Target: [Ribosomal protein bS18]-alanine N-acetyltransferase from Mycoplasmatota

Target sequence: MIRKAIPNDIVHIVNLENKVFTQTLGETFLYDEFMLNPFSHYFVIEEHNQFIGYIGFRAFDENSEMMNFAIDPEHQHQGYGSKLLLFGLEHLNSLGVKTLVLEVRKSNKNAIEFYEKFGFIQSHIRKNYYEKEDAIVYIKEV

Starting binder sequence: MSKERKKEALEKLEEKAAEYAKSGGKYLVMLKMAVKDGEYFVKNGPRALFFARVLADDLGVDIDEFDDDDDEDFIDVVQKLVDKYEALQ

Predicted structure:
């Protein structure tokens, strides 16, 4: 169900990004992330060989950042997001990571509620992080 | 950032980069990732700057303050250091 992402997943990740994000990581970035970045930690959630979603982190020493996190709209609200996030948090903990940082659009109320439910705490605002929209920076102790 | 504080930060950065290069450690790899992020995401996104922020925090440097002048940006200096120390490997 949940496994480490591999290069063959890039096409599915990019397709999902194009469905759900206005600004995406993209194929070139993801290839380099998988092949050249030893500090990257990406996971996919799938069922019956069907791609459902992914989560990506970068971790260095005790610090980490969530790069992206998405569940295909056709599979949302079925607990896949919660399972994938909890798996990711456990993985970061096993690496010795102490903090995880993420950014979320100020207008994305559903994501804000989701992250706060999982114990993320608002830290500060980054102006115009998403082109013409501010980001809320959230931090969680892992 | 004042020219004096910036000069001190640049000297500290060079000293750290030399130390990291001698160790052959993960920090030289991290510096290379910081530069590569800049090549792919030359925007105001902290995601693209994760590794640069790790370095800047270690140095006590604010990247926005460092870049708030006519001199070289922080990431351009990091690139030069990576090039210098990679050639010694």
């Amino acid at each position: 169900m949940i496994r480490k992402a591999i290069p063959n997943d890039i096409v599915h990740i990019v397709n999902l990004e194009n469905k759900v994000f206005t600004q995406t990581l993209g194929e070139t970035f993801l290839y380099d992330e998988f092949m050249l970045n030893p500090f990257s930690h990406y996971f996919v959630i799938e069922e019956h060989n069907q791609f459902i979603g992914y989560i990506g982190f970068r971790a260095f020493d005790e610090n980490s950042e969530m790069m992206n996190f998405a569940i295909d709209p056709e599979h949302q609200h079925q607990g896949y997001g919660s399972k994938l996030l909890l798996f990711g948090l456990e993985h970061l903990n096993s690496l010795g990571v102490k903090t995880l940082v993420l950014e979320v659009r100020k207008s994305n109320k559903n994501a804000i509620e989701f992250y706060e439910k999982f114990g993320f705490i608002q830290s500060h605002i980054r102006k115009n992080y998403y082109e013409k929209e501010d980001a809320i920076v959230y931090i969680k102790e892992v | 950032m004042s020219k004096e504080r910036k000069k001190e930060a640049l000297e500290k950065l060079e000293e750290k980069a030399a130390e990291y290069a001698k160790s052959g450690g993960k920090y030289l790899v991290m510096l290379k990732m910081a530069v590569k992020d800049g090549e792919y995401f030359v925007k105001n996104g902290p995601r693209a700057l994760f590794f640069a922020r790790v370095l800047a925090d270690d140095l006590g440097v604010d990247i926005d303050e460092f870049d708030d002048d006519d001199d070289e940006d922080f990431i351009d200096v990091v690139q030069k250091l990576v090039d210098k120390y990679e050639a010694l490997q």

All structures and outcomes below were computed predictions, and none was confirmed by experiment.

## Step 1: D71M

Predicted affinity after D71M stood above that of the starting binder. Position 71, in binder helix 4, had no lasting contact with the target as either aspartate or methionine, so direct contacts did not explain the gain. Elsewhere, binder R47, A48 and D64 gained packing against target Y129, F29 and R126, respectively, which suggested an indirect effect. This variant became the working design, the basis for further mutation and comparison.

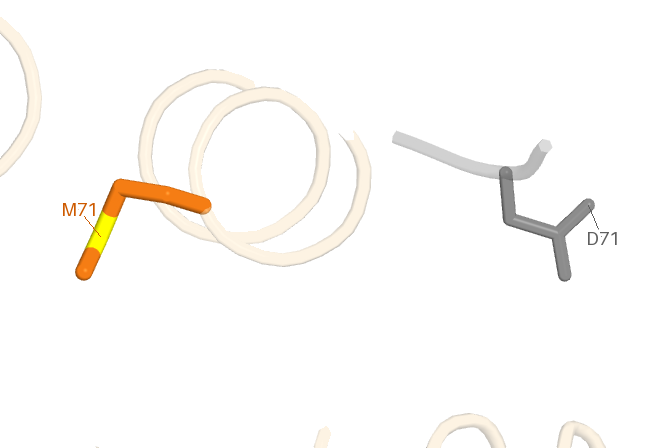
D71M, with the old binder overlaid on the new pose and no target residue near enough to draw; close-ups show old side chains in gray, new ones in orange and target residues in blue. Here and below, any dashes link polar atoms that lie close in one sampled model; only those that persist from model to model count as bonds in the text.

## Step 2: K26M+Y40L

According to the prediction, K26M+Y40L made the binder worse at holding the target. In binder helix 2, K26 had rested on target F60 and formed a salt bridge with target D61, whereas M26 lay against target P38 and F39. Binder Y40 had touched target F29, but L40 found no consistent partner. Although binder M30 gained contact with target F39, either loss could have outweighed it. Neither mutation was kept.

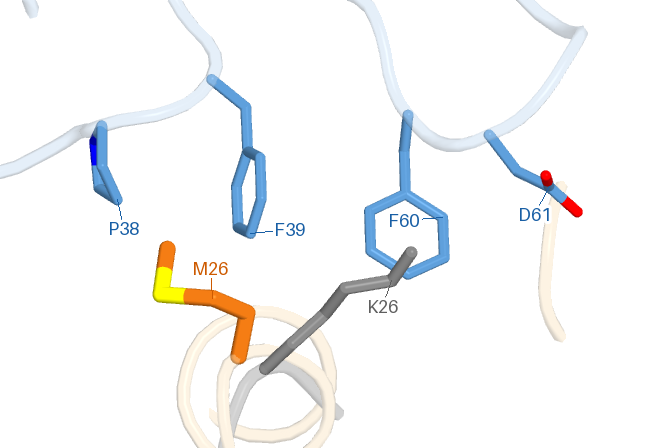
K26M with target P38, F39, F60 and D61.

## Step 3: K26Q

As a variant of the working design, K26Q was predicted to be about as effective a binder. Glutamine gave up the lysine's contact with target F60 and its salt bridge to target D61, settling against target F39 instead. The salt bridge therefore appeared dispensable, and its loss alone was unlikely to explain step 2. The working design retained K26.

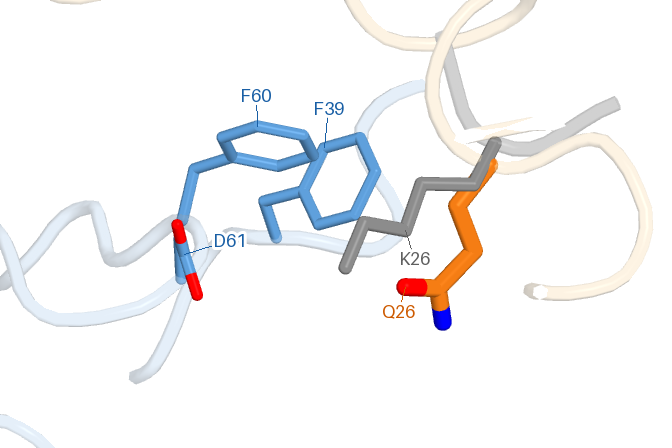
K26Q with target F39, F60 and D61.

## Step 4: K26R+F51D

K26R+F51D, compared with the working design, was predicted to reduce affinity sharply. The binder could no longer be placed reliably, so the new contacts were unknown. F51, in binder helix 3, had been seated against target N37, F39 and R58. A short, charged aspartate there seemed more disruptive than K26R, which preserved the charge facing target D61, but the effects were not separated. Both were discarded.

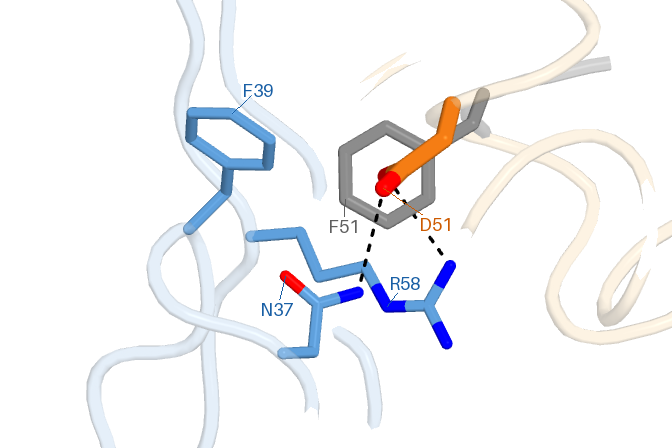
F51D with target N37, F39 and R58.

## Step 5: R47L+F51W

In short, the prediction for R47L+F51W was far worse, and the modelled binding position was uncertain. Binder loop residue R47 had hydrogen-bonded to target N68 and the backbone of target Q23 and M67, while lying against target Y129. A leucine side chain cannot form those bonds, and tryptophan may have been too bulky for the site at target N37, F39 and R58. Either could have been responsible, and neither was kept.

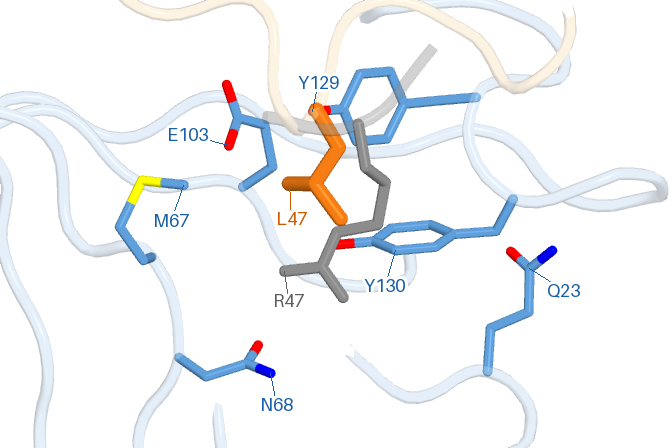
R47L with target Q23, M67, N68, E103, Y129 and Y130.

## Step 6: D37I+Y40L

Computed affinity after D37I+Y40L fell far below that of the working design, and no dependable arrangement of the complex emerged. Within binder helix 2, isoleucine removed the charge that had paired D37 with target R58, and leucine removed the ring that had met target F29. The drop exceeded that in step 2, which also included Y40L, pointing tentatively to the salt bridge. The pair was dropped.

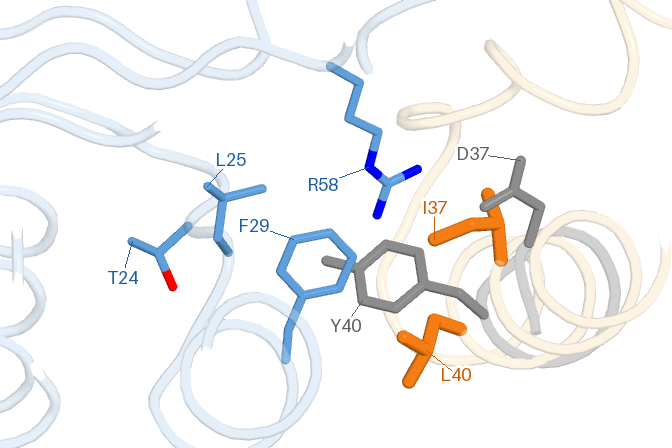
D37I and Y40L with target T24, L25, F29 and R58.

## Step 7: F50L

According to the prediction, F50L weakened the binder's hold on the target. F50, in binder helix 3, had covered target R58, A59, F60, N63, S64 and E65. Leucine kept most of these contacts and added a backbone hydrogen bond to target E65, but no longer reached target F60. This strand surface apparently suited a broad aromatic ring better than a smaller branched side chain. F50 was retained.

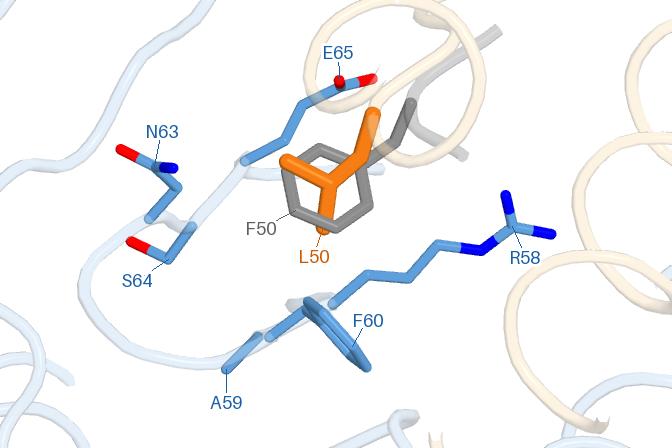
F50L with target R58, A59, F60, N63, S64 and E65.

## Step 8: K36F+F50Y

The K36F+F50Y variant was modelled as binding about as well as the working design. In binder helix 2, F36 lost the lysine's salt bridge to target D32 but still touched that residue and also reached target F29. Binder Y50 stayed against target R58, S64 and E65 and hydrogen-bonded to the backbone of target F60 and N63. Binder M30 and M33 gained packing, while binder A48 left target F29. The mutations may have been individually neutral or offset each other; neither was adopted.

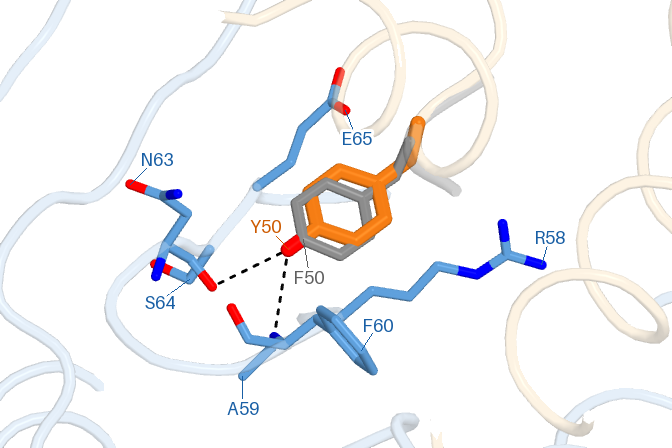
F50Y with target R58, A59, F60, N63, S64 and E65.

## Step 9: A18E+F51H

A18E+F51H was predicted to enhance affinity greatly over the working design. Binder H51 preserved the packing against target F39 and R58 and formed a hydrogen bond with target N37, which phenylalanine had only touched. Binder M30 and M33 also reached target F39, and binder R53 formed a salt bridge with target E65. Position 18, in binder helix 1, had no persistent target contact before or after. A polar ring matching a partly polar site was thus the likelier, though unproven, explanation. Both mutations entered the working design.

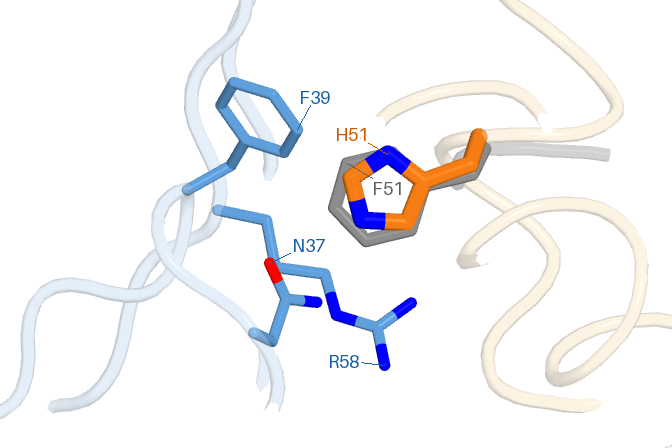
F51H with target N37, F39 and R58.

## Step 10: Y40L+R53A

Put briefly, the computed result for Y40L+R53A was much worse. Binder L40 maintained contact with target F29 this time. R53, in binder helix 3, had paired with target E65 and lain against target R126 despite their like charges, and alanine engaged neither. The contacts implicated position 53, although Y40L may have contributed. The working design was unchanged.

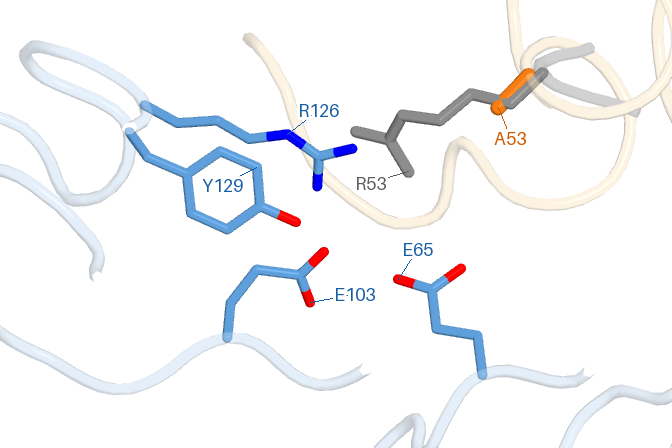
R53A with target E65, E103, R126 and Y129.

## Step 11: M30Y+V54N

Modelled affinity after M30Y+V54N stood far below that of the working design, and the binder shifted on the target. M30 in binder helix 2 had contacted target F39 and F60, and V54 in binder helix 3 had also met F60. Afterward, Y30 lay against target R126 and N54 had no stable contact. Added bulk, added polarity or both probably disturbed the fit around the target's aromatic rings. Neither mutation was kept.

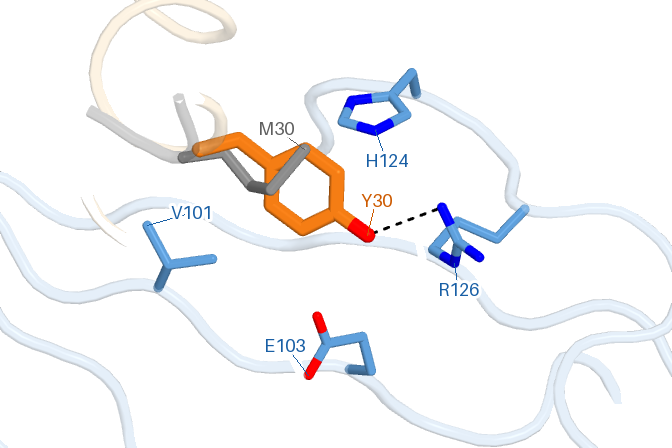
M30Y, with the old binder overlaid on the new pose, and target V101, E103, H124 and R126.

## Step 12: V29M+M33Q

In the prediction, V29M+M33Q left the binder less able to hold the target. In binder helix 2, M29 touched target P38 and F39 just as valine had. Binder Q33 preserved the methionine's contacts with target N37 and F39, adding hydrogen bonds to N37 and the backbone of target L36. The contacts did not explain the decline, though burying a polar amide can cost more than its hydrogen bonds return. The pair was discarded.

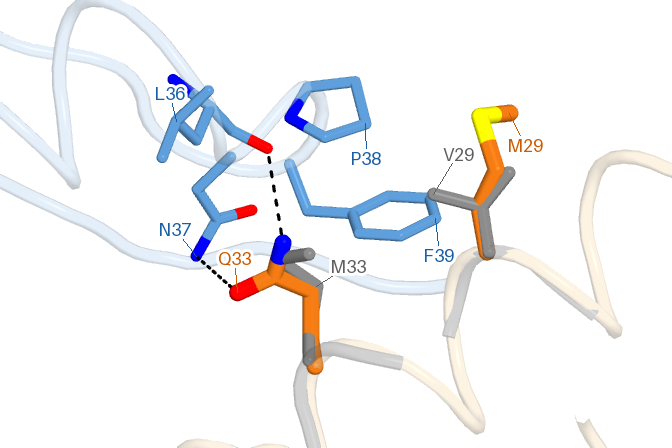
V29M and M33Q with target L36, N37, P38 and F39.

## Step 13: K36L+H51F

As a variant of the working design, K36L+H51F was a weaker predicted binder. Binder K36 had only grazed target L36, whereas the new leucine rested on target D32, to which binder Y40 gained a hydrogen bond. Restoring binder F51 maintained packing at target N37, F39 and R58 but removed the hydrogen bond to N37. This supported the reading of step 9, again without isolating histidine. K36 and H51 stayed.

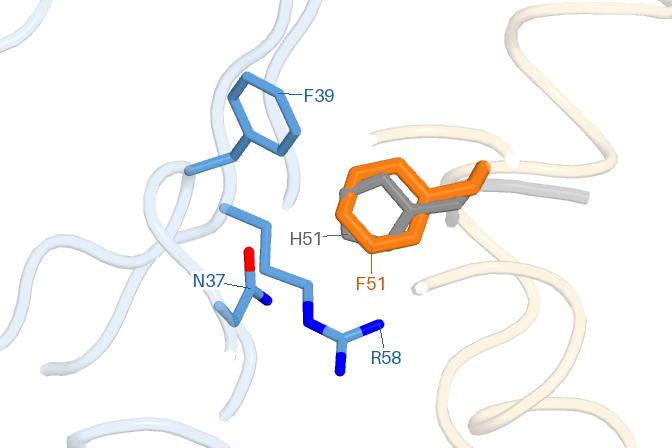
H51F with target N37, F39 and R58.

## Step 14: Y40F+R53E

Y40F+R53E, compared with the working design, was predicted to reduce affinity severely. Binder F40 still met target F29. Reversing the charge at binder position 53 created a salt bridge with target R126 but replaced the one to target E65 with a pairing of like charges. Binder K26 and M33 also lost contact with target F39. The new bridge apparently could not offset these changes or the missing tyrosine hydroxyl, and both mutations were dropped.

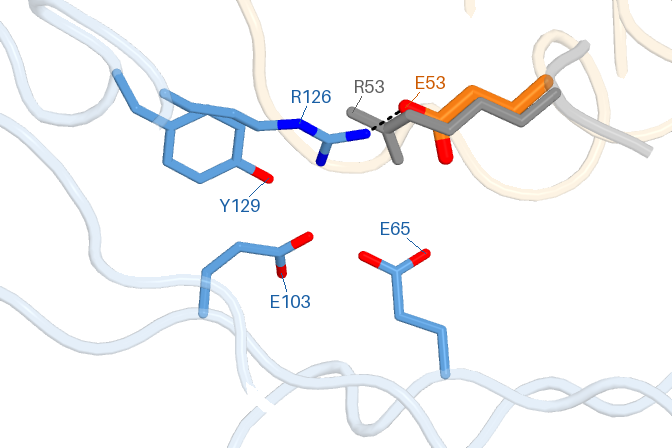
R53E with target E65, E103, R126 and Y129.

## Step 15: Y20I+R53M

The predicted verdict on Y20I+R53M was far worse. Y20, in binder helix 1, had touched target F60, a contact that isoleucine lost. Binder M53 remained against target R126 without the charge repulsion but could not form a salt bridge with target E65. Binder K36 gained packing against target D32. Either loss could have driven the decline, and neither mutation was adopted.

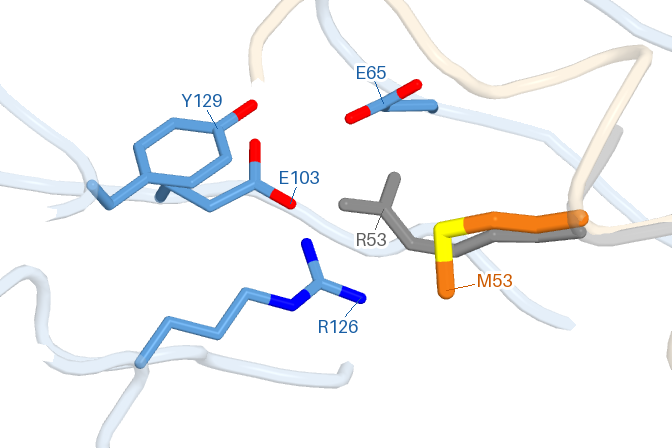
R53M with target E65, E103, R126 and Y129.

## Step 16: S23K+L59A

Predicted affinity after S23K+L59A rose above that of the working design. Neither position, in binder helices 1 and 3 respectively, consistently touched the target before or after. Elsewhere, binder K36 gained contact with target D32, and binder R47 hydrogen-bonded to the backbone of target Q23. Binder R53 lost its salt bridge to target E65 and its packing against target R126, and binder V54 left target F60. These mixed changes gave no clear explanation for the gain. Both mutations were kept.

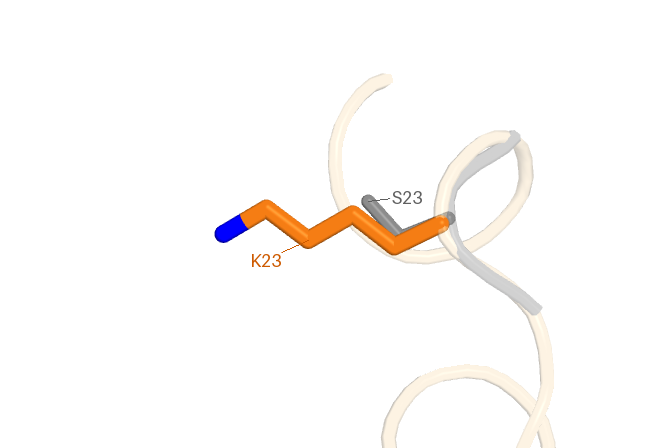
S23K, with no target residue near enough to draw.

## Resulting design

The best design overall carried A18E+S23K+F51H+L59A+D71M. It was predicted to bind far better than the starting binder, and its interface was modelled with confidence.

Final binder sequence: MSKERKKEALEKLEEKAEEYAKKGGKYLVMLKMAVKDGEYFVKNGPRALFHARVLADDAGVDIDEFDDDDMEDFIDVVQKLVDKYEALQ

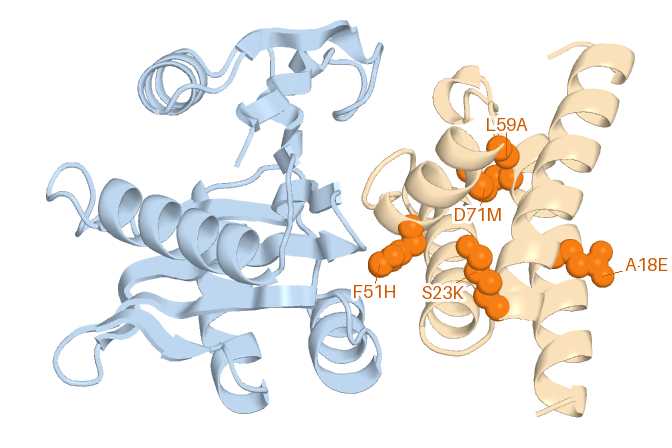
The final complex, with the target in pale blue, the binder in pale orange and side chains that differ from the start as orange spheres.

## What the predictions favored

In binder helix 3, the predictions favored phenylalanine, or possibly tyrosine, at position 50 over the target strands between R58 and E65. At position 51 they favored histidine, which combined ring packing with a hydrogen bond to target N37. Nonpolar binder V29, M30 and M33 covered the patch around target F39, with binder Y27 against target F60 and Y40 against target F29. Binder D37 paired with target R58, and binder R47 hydrogen-bonded to target N68 and the Q23 backbone, although neither was mutated alone.

Arginine appeared preferable at binder position 53, but it was replaced only alongside other mutations, and the final design lacked its salt bridge. Binder positions 26 and 36 could give up their charges in some variants, and mutations outside the contact surface also improved predicted affinity. Leucine at position 50 was disfavored on its own. Paired mutations argued more tentatively against aspartate or tryptophan at 51, leucine at 40, loss of charge at 37 or 47, and larger or more polar replacements for the nonpolar residues at 29, 30, 33 and 54.